# Nanobody mutations against a Thermoprotei transcription elongation factor

The target is a transcription elongation factor from Thermoprotei.

Target sequence: MGRRKKRKKVVPKVVKRLPKIFLCPNCGRQSLSIAMTPIEGSDYSEAVARCGECGLCIKVVVPKLYQPVDAYGKVIDIFESFEGDIEEAISRNECIGGGANTNEPGESGEVPP

Starting nanobody, numbered sequentially along the chain: QVQLQESGGGLVQPGGSLRLSCAASGDISNYNWRGWYRQSPGKQRELVATIFGSGGTHHVYSVKGRFTISRENAKNAWYLQMNSLKPEDTGVYYCHAMSLNGRQSWGQGTQVTVSS

In silico complex, binder last:
């Protein structure tokens, strides 16, 4: 009873720092971590999002200047557009979006003017 | 402040249908992630379905093919159509909204009971 009132009414003051753990789009838990690895010799990084609860894994290539919160938007885009079986990919320990030839970074890359 | 209010819960027999509605008040423009969660007796609250800003949807495995999330942007509302209901669908259903910066809003919950 009391917990519903507090949760609905009170939003903590805005946290100014980038979260390291995000809401998983598959299981809904706050358990998705995003690791950013610069790709050698390029202006891009590989973002790997992994959920510690359900095992979701999503890879996406993003501009090197992206922060994890920016990569999270792309991770969500990949998740919602995936037409395969998410649970099968998880059971095979496979990452979505990380195909051999399908790492096309270009269409959403807003290059600073 | 965003406030969310559910409606449409109730008692239904196995195999029946219910439609839940969530109405949002306040400025919801930054809450691109909208969904439904449920909490069964003795369990943690769990995701049921999400509708994203693009209109894409996600349903968890246990409800896929039986439940459908939809939205009506002109009314700041989203819905959960629940068909082929089973006793294990019994629980309190909460509507949920989240912005990409992690701000969340929750409804009060509406009881759904599936029983003979």
């Amino acid at each position: 009873m009391g917990r519903r009132k507090k949760r609905k009414k009170v939003v903590p003051k805005v946290v100014k720092r980038l979260p390291k753990i995000f809401l998983c789009p598959n299981c809904g838990r706050q358990s998705l971590s995003i690791a950013m690895t610069p790709i050698e010799g390029s202006d891009y990084s590989e973002a790997v999002a992994r959920c510690g609860e359900c095992g979701l894994c999503i890879k996406v290539v993003v501009p090197k200047l992206y922060q994890p919160v920016d990569a999270y938007g792309k991770v969500i885009d990949i998740f919602e557009s995936f037409e395969g079986d998410i649970e099968e990919a998880i059971s095979r320990n496979e990452c979505i979006g990380g195909g051999a030839n399908t790492n096309e970074p270009g269409e959403s890359g807003e290059v600073p003017p | 402040q965003v406030q969310l209010q559910e409606s449409g819960g109730g008692l239904v027999q196995p195999g029946g249908s219910l439609r839940l509605s969530c109405a949002a008040s306040g400025d919801i423009s930054n809450y691109n992630w909208r969904g439904w969660y449920r909490q069964s007796p003795g369990k943690q609250r769990e995701l049921v379905a999400t509708i994203f800003g693009s209109g894409g949807t996600h349903h968890v495995y246990s409800v896929k093919g039986r439940f459908t999330i939809s939205r009506e942007n002109a009314k700041n509302a989203w819905y959960l159509q629940m068909n082929s209901l089973k006793p294990e669908d019994t629980g309190v259903y909460y509507c949920h909204a989240m912005s990409l910066n992690g701000r969340q809003s929750w409804g009060q919950g509406t009881q759904v009971t599936v029983s003979s």

Nothing here is measured in a laboratory: every structure and outcome is a computed prediction.

## Trial 1: F52K, S54D, L100M

Would you expect F52K, S54D and L100M to help the nanobody engage the target?

Prediction: No, they should severely hinder engagement.

In the starting design, Phe52 in CDR2 rests against target Ile76, Phe79 and Glu80, Ser54 hydrogen-bonds to Glu80, and Leu100 in CDR3 meets target Tyr72. The variant has no reliable pose, perhaps because Asp54 repels Glu80 and Lys52 suits greasy neighbours poorly. The starting design remains the template, the best so far.

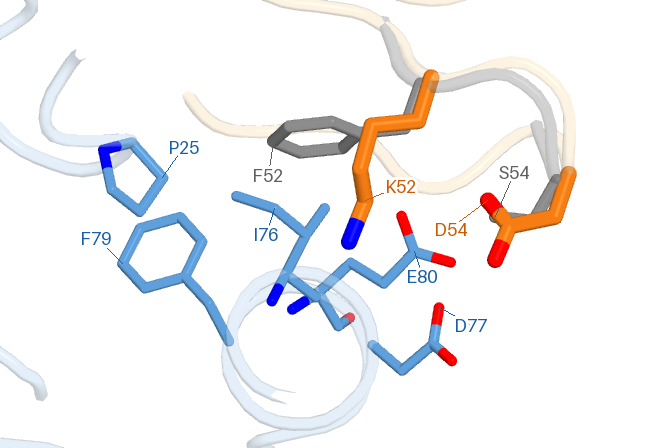
F52K and S54D overlaid on the earlier pose near target Ile76, Phe79 and Glu80, with old side chains gray, new ones orange and target residues blue. Here and below, any dashes link polar atoms that lie close in one sampled model; the discussion ignores those that don't recur across predictions.

## Trial 2: W33F, H58R

Would the W33F, H58R variant outcompete the template for the target?

Prediction: No, plausibly it would lose heavily.

Trp33 in CDR1 covers target Leu23, Pro25, Tyr72 and Ile76. His58 in CDR2 hydrogen-bonds to the backbone of target Asn26 and leans on Phe79. Changing both may unsettle this template's fit, but no dependable pose shows how.

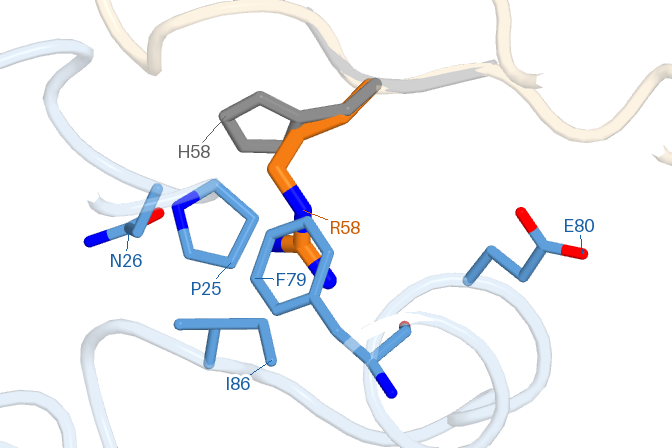
H58R overlaid near target Asn26 and Phe79.

## Trial 3: W33F, H58R, M98V

Do W33F, H58R and M98V give better affinity than the template has?

Prediction: No, much poorer affinity.

Met98 in CDR3 lies against target Leu23, which a shorter valine may not reach. The other two mutations already fare badly together, so valine's own effect is unclear.

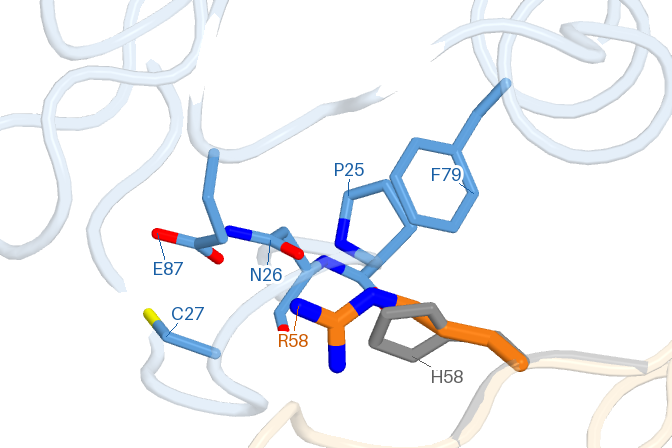
H58R overlaid near target Pro25, Asn26 and Phe79.

## Trial 4: F52S, S54K, H58D

If the nanobody carried F52S, S54K and H58D, would binding get stronger?

Prediction: No, it would weaken sharply instead.

Lys54 could in principle pair with target Glu80, but the rings at binder positions 52 and 58, both touching target Phe79, give way to small polar groups. No credible complex emerges.

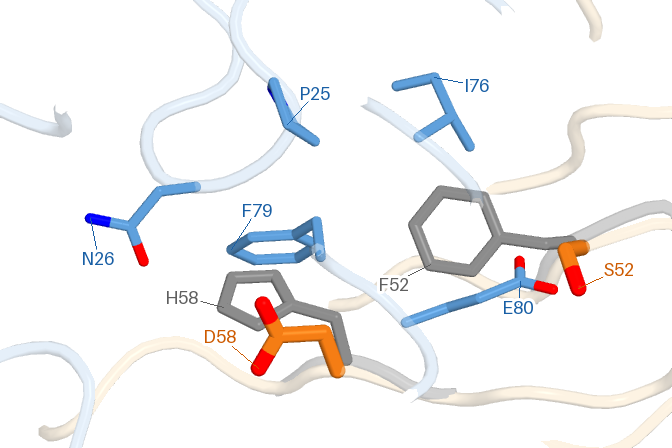
H58D and F52S overlaid near target Asn26, Ile76 and Phe79.

## Trial 5: F52W, S54T, H96T

Would you expect F52W, S54T and H96T to destabilise the complex?

Prediction: Yes, it is likely greatly destabilised.

Thr54 keeps a hydroxyl, and His96 in CDR3 only grazes target Leu23. Tryptophan may be too bulky for Phe52's place on the target helix, though the uncertain pose cannot confirm this.

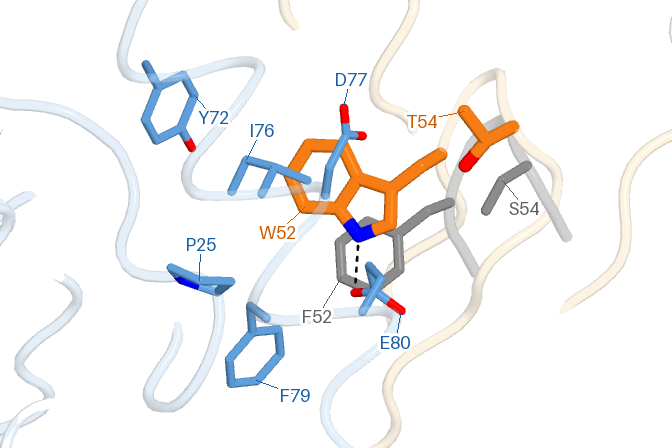
F52W and S54T near target Ile76, Phe79 and Glu80.

## Trial 6: F52Y, H96G, L100V

Are F52Y, H96G and L100V expected to increase affinity?

Prediction: No; a large decrease is expected.

Tyr52 adds a hydroxyl beside target Ile76 and Phe79, Gly96 may loosen the base of CDR3, and Val100 shortens the side chain touching target Tyr72. Without a trustworthy pose, the cause stays open.

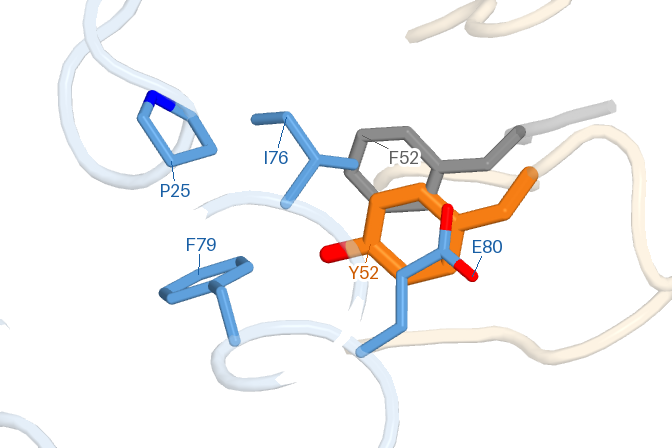
F52Y near target Ile76, Phe79 and Glu80.

## Trial 7: W33D, F52A, R103S

Would you expect W33D, F52A and R103S to help the nanobody engage the target?

Prediction: No, they should badly hinder engagement.

Arg103 in CDR3 has no steady contact to lose. Trp33 and Phe52, however, flank target Ile76, and removing both rings probably strips away much of the hydrophobic interface.

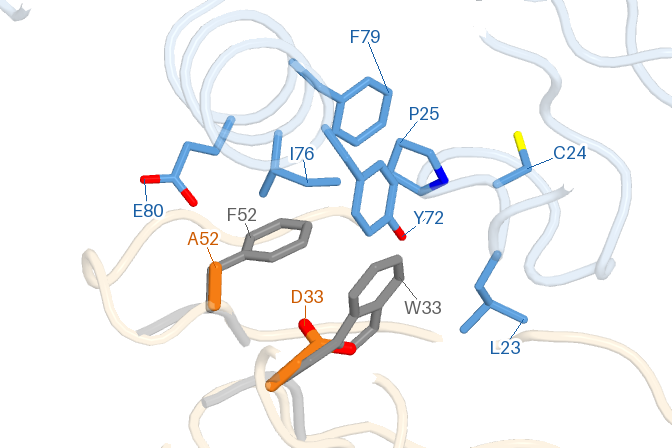
W33D and F52A overlaid near target Leu23, Ile76 and Phe79.

## Trial 8: W33F, G53S, H58R

Would the W33F, G53S, H58R variant outcompete the template?

Prediction: No, plausibly it would fall far behind.

Gly53 in CDR2 makes no lasting target contact. Serine there does not rescue the pair from trial 2, and the pose is again unresolved.

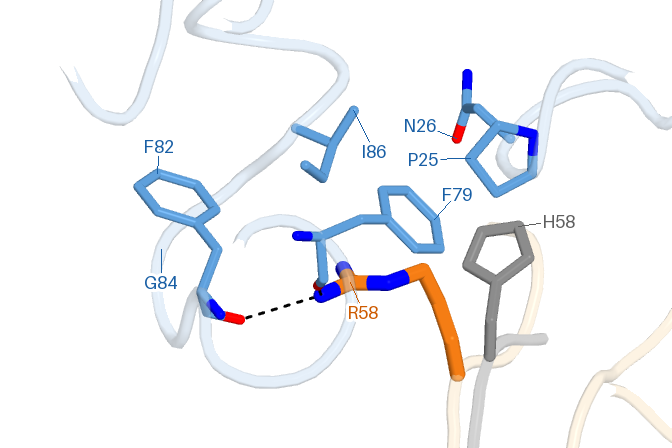
H58R near target Asn26, Phe79 and Phe82.

## Trial 9: W33P, F52Y, S54A

Do W33P, F52Y and S54A give better affinity than the template has?

Prediction: No, far poorer affinity.

Proline offers much less surface than Trp33 to target Leu23 and Ile76, and alanine cannot make Ser54's side-chain hydrogen bond to Glu80. With no firm pose, Tyr52's share is unknown.

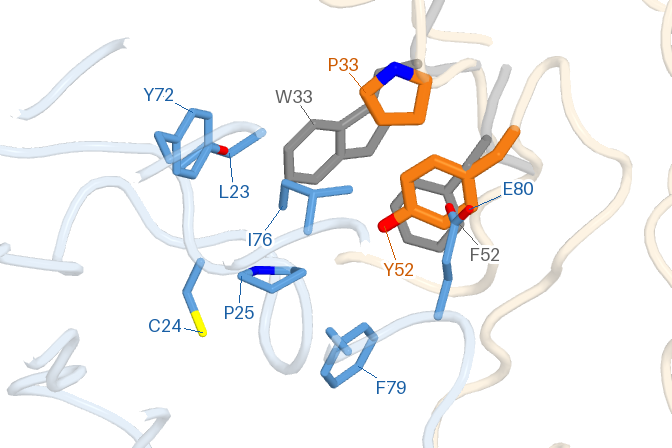
F52Y and W33P overlaid near target Leu23, Ile76 and Phe79.

## Trial 10: G53R, G56K, G102A

If the nanobody carried G53R, G56K and G102A, would binding get stronger?

Prediction: Yes, it would get stronger.

None of these glycines holds a steady contact. Now Arg53 brushes target Glu80, Lys56 forms a salt bridge with Glu83, and Ala102 in CDR3 nestles against target Phe22 and Tyr72. Binder Met98 gains Tyr72 as Leu100 loses it, and binder Gln104 reaches target Leu23.

Positive charges facing an acidic patch and a methyl group beside aromatic rings could each contribute. This variant becomes the template.

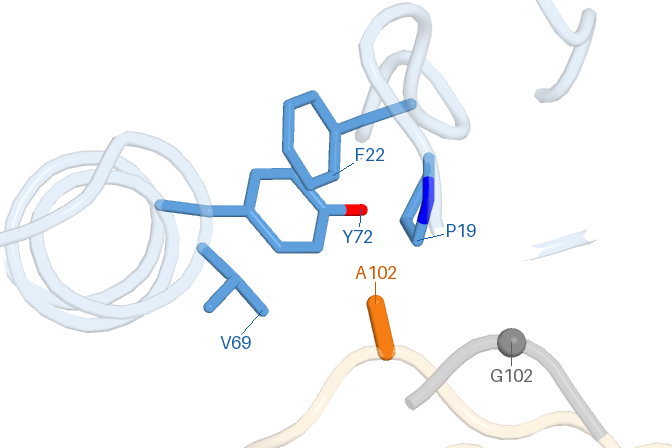
G102A near target Phe22, Val69 and Tyr72.

## Trial 11: F52L, K56R

Would you expect F52L and K56R to destabilise the complex?

Prediction: Yes, it is likely severely destabilised.

Arginine keeps the charge that pairs Lys56 with target Glu83, while leucine lacks Phe52's flat face for target Ile76 and Phe79. The lost ring is the likelier cause, but no secure pose settles it.

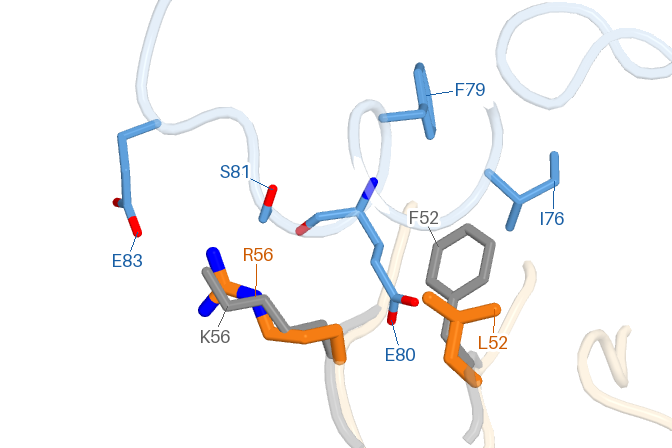
F52L and K56R overlaid near target Phe79, Glu80 and Glu83.

## Trial 12: F52N, A102M, Q104M

Are F52N, A102M and Q104M expected to increase affinity?

Prediction: No; a steep decrease is expected.

Asn52 puts a polar group against a hydrophobic patch, Met102 may crowd target Phe22 and Tyr72, and Met104 gives up Gln104's hydrogen bond to target Gln30. Any could explain why no convincing pose appears.

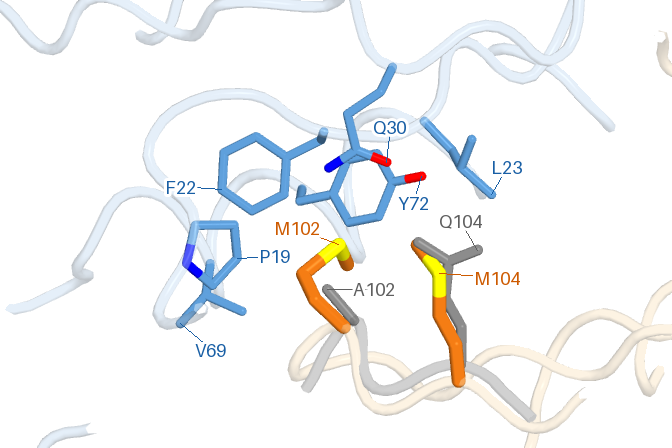
A102M and Q104M overlaid near target Phe22, Gln30 and Tyr72.

## Trial 13: H58S, Q104V

Would you expect H58S and Q104V to help the nanobody engage the target?

Prediction: No, they should strongly hinder engagement.

Serine is probably too short to replace His58 against target Asn26 and Phe79, and valine cannot offer Gln104's hydrogen bond to target Gln30. The pose becomes unreliable even with Phe52 intact.

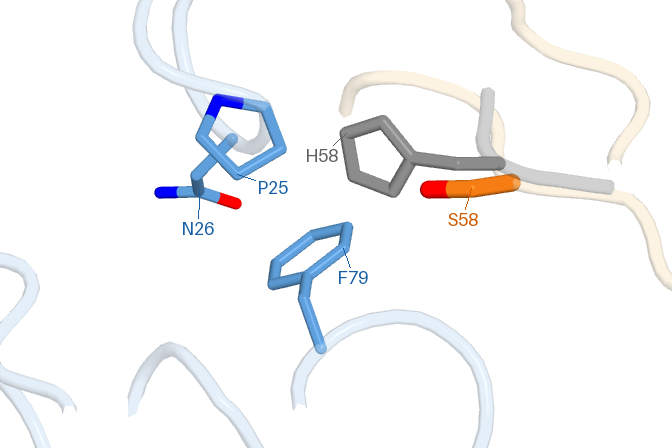
H58S near target Pro25, Asn26 and Phe79.

## Trial 14: F52Y, H96R, N101S

Would the F52Y, H96R, N101S variant outcompete the template?

Prediction: No, plausibly it would lose by a wide margin.

Binder His96 and Asn101 only skim target Leu23 and Val69, respectively. Tyr52 again accompanies an ill-defined pose, suggesting that its hydroxyl is unwelcome, though bulky Arg96 could also interfere.

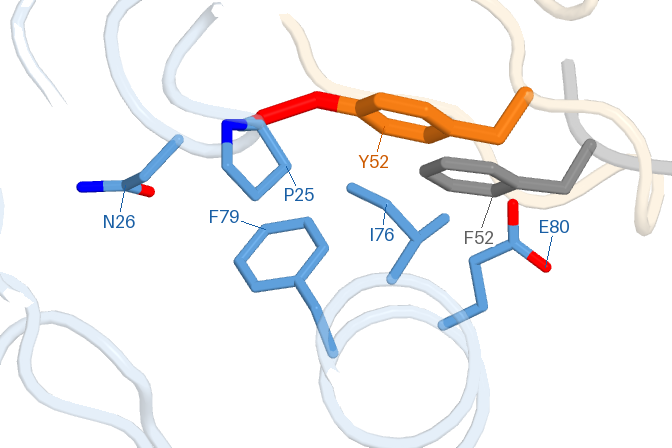
F52Y near target Pro25, Ile76 and Phe79.

## Trial 15: L100E

Does L100E give better affinity than the template has?

Prediction: Yes, better affinity.

Leucine and glutamate alike make only glancing contact with target Val69, while elsewhere binder Trp33 gains target Cys24. Glutamate may suit a largely exposed position, but the contacts do not really explain the gain. L100E joins the template.

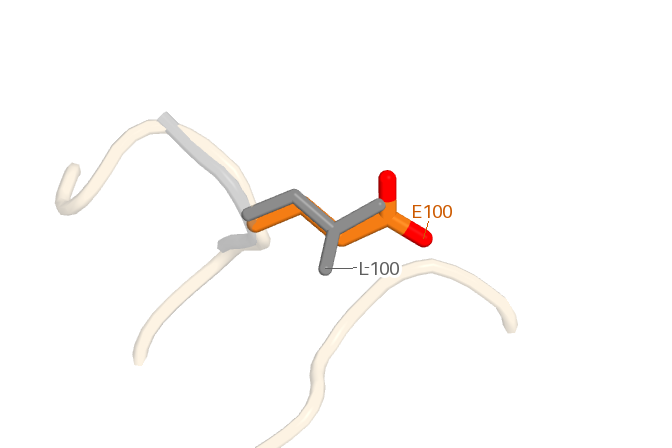
L100E, with no target residue close enough to draw.

## Trial 16: F52M, S54E, E100P

If the nanobody carried F52M, S54E and E100P, would binding get stronger?

Prediction: No, it would weaken greatly instead.

Met52 removes the ring beside target Phe79, Glu54 sets a like charge next to target Glu80, and Pro100 may distort CDR3. No dependable pose separates these possibilities.

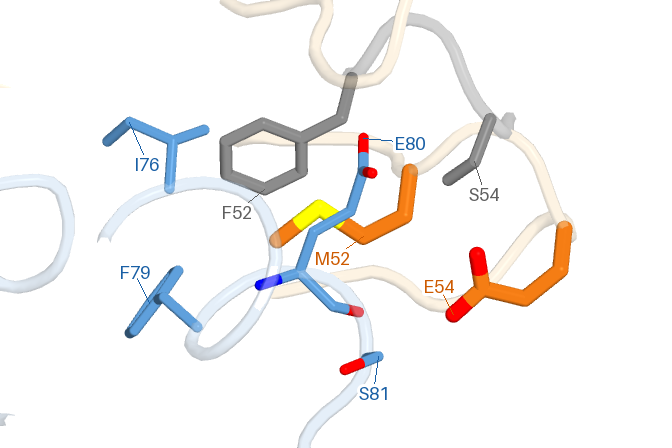
F52M and S54E near target Ile76, Phe79 and Glu80.

## Trial 17: K56P, N101I

Would you expect K56P and N101I to destabilise the complex?

Prediction: Yes, it is likely destabilised.

Pro56 touches target Glu80 but forfeits lysine's salt bridge to Glu83. Ile101, like asparagine, scarcely reaches target Val69. Binder Trp33 also loses target Leu23, Cys24 and Pro25, so the fit seems to shift beyond the mutated sites.

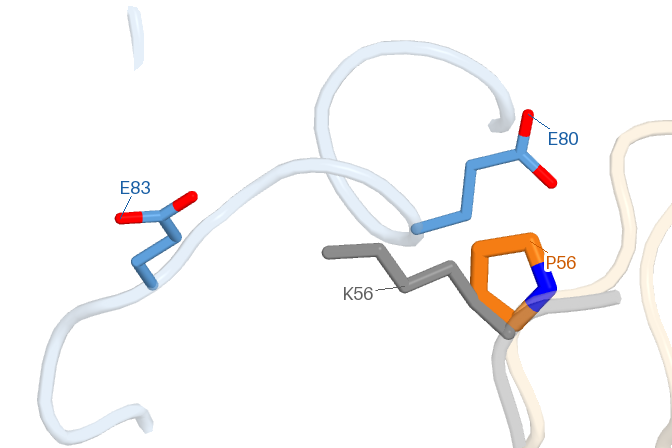
K56P near target Glu80 and Glu83.

## Trial 18: W33F, S54N, H58R

Are W33F, S54N and H58R expected to increase affinity?

Prediction: Yes, an increase is expected.

Phe33 keeps target Leu23 and Ile76 but releases Cys24 and Pro25. Asn54 rests against target Glu80 without serine's hydrogen bond, and Arg58, like histidine, hydrogen-bonds to target Asn26 and lies on Phe79. Binder Phe52 picks up Pro25, binder Asn32 meets Ile76, and Arg53 forms a salt bridge with target Asp77.

W33F and H58R fare badly on the starting design, so their effect apparently depends on S54N, the mutations adopted since, or both. This variant becomes the template.

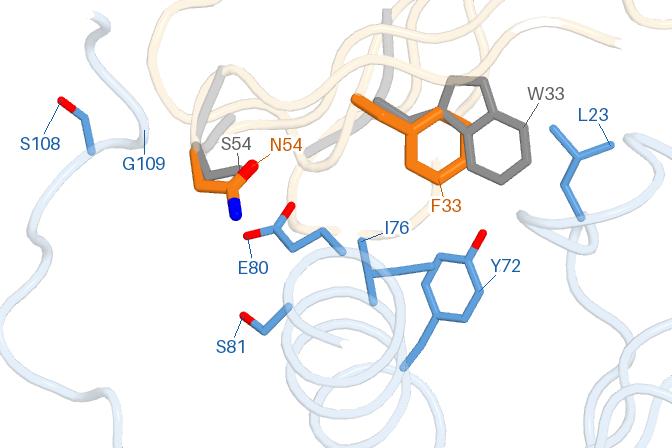
W33F and S54N near target Leu23, Ile76 and Glu80, with the old binder overlaid on the new pose.

## Trial 19: N32L, N54G

Would you expect N32L and N54G to help the nanobody engage the target?

Prediction: Yes, they should help.

In CDR1, Asn32 touches only target Ile76, whereas hydrophobic Leu32 spreads across Tyr72, Gly73 and Ile76. The backbones of binder Gly54, Gly55 and Lys56 now hydrogen-bond to target Glu80, while Arg53's backbone lets go. Glycine may let the loop wrap around that carboxylate, though the credit cannot be divided. Both mutations are kept.

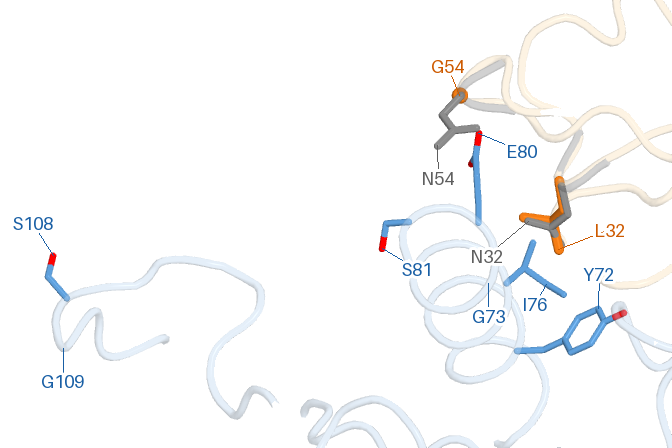
N32L and N54G near target Tyr72, Gly73, Ile76 and Glu80.

## What this target wants from a binder

The trial 19 design is the best overall, with a confidently modelled interface and far better predicted binding than the start. It carries N32L, W33F, G53R, S54G, G56K, H58R, L100E and G102A.

Final sequence: QVQLQESGGGLVQPGGSLRLSCAASGDISNYLFRGWYRQSPGKQRELVATIFRGGKTRHVYSVKGRFTISRENAKNAWYLQMNSLKPEDTGVYYCHAMSENARQSWGQGTQVTVSS

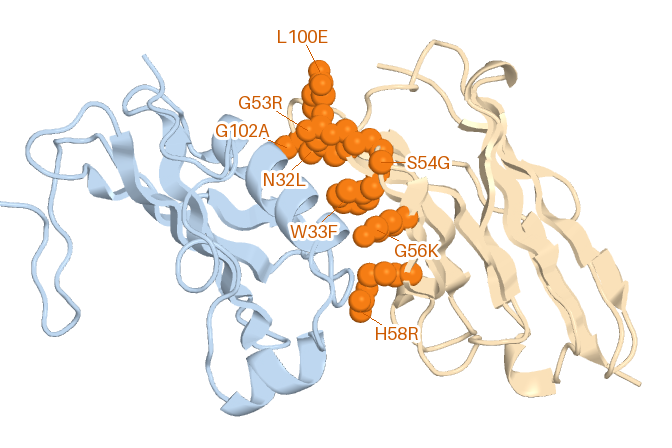
The final complex, with the target pale blue, the binder pale orange and side chains that differ from the start as orange spheres.

The predictions favor hydrophobic cover for the target helix and the neighbouring strand. Binder Leu32, Phe33 and Phe52 surround target Ile76, Met98 spans target Leu23 and Tyr72, and small Ala102 fits against target Phe22 and Tyr72. Every variant replacing Phe52 fares far worse, although none changes it alone.

For the helix's acidic residues, the predictions favor positive charge and an accessible backbone in CDR2: Arg53 pairs with target Asp77, while Gly54, Gly55 and Lys56 hold target Glu80. Around the edge, binder Arg58 lies on target Phe79, Gln104 hydrogen-bonds to target Gln30, and the untested framework residues Tyr37 and Leu47 meet the target loop at Gly28. Glutamate is preferred to leucine at binder position 100.

The patterns to avoid, all inferred from combined mutations, are replacing Phe52, losing the aromatic ring at 33, an acid at 54, proline at 56, and short side chains at 58. A substitution that fares badly on one template may still be worth trying on another.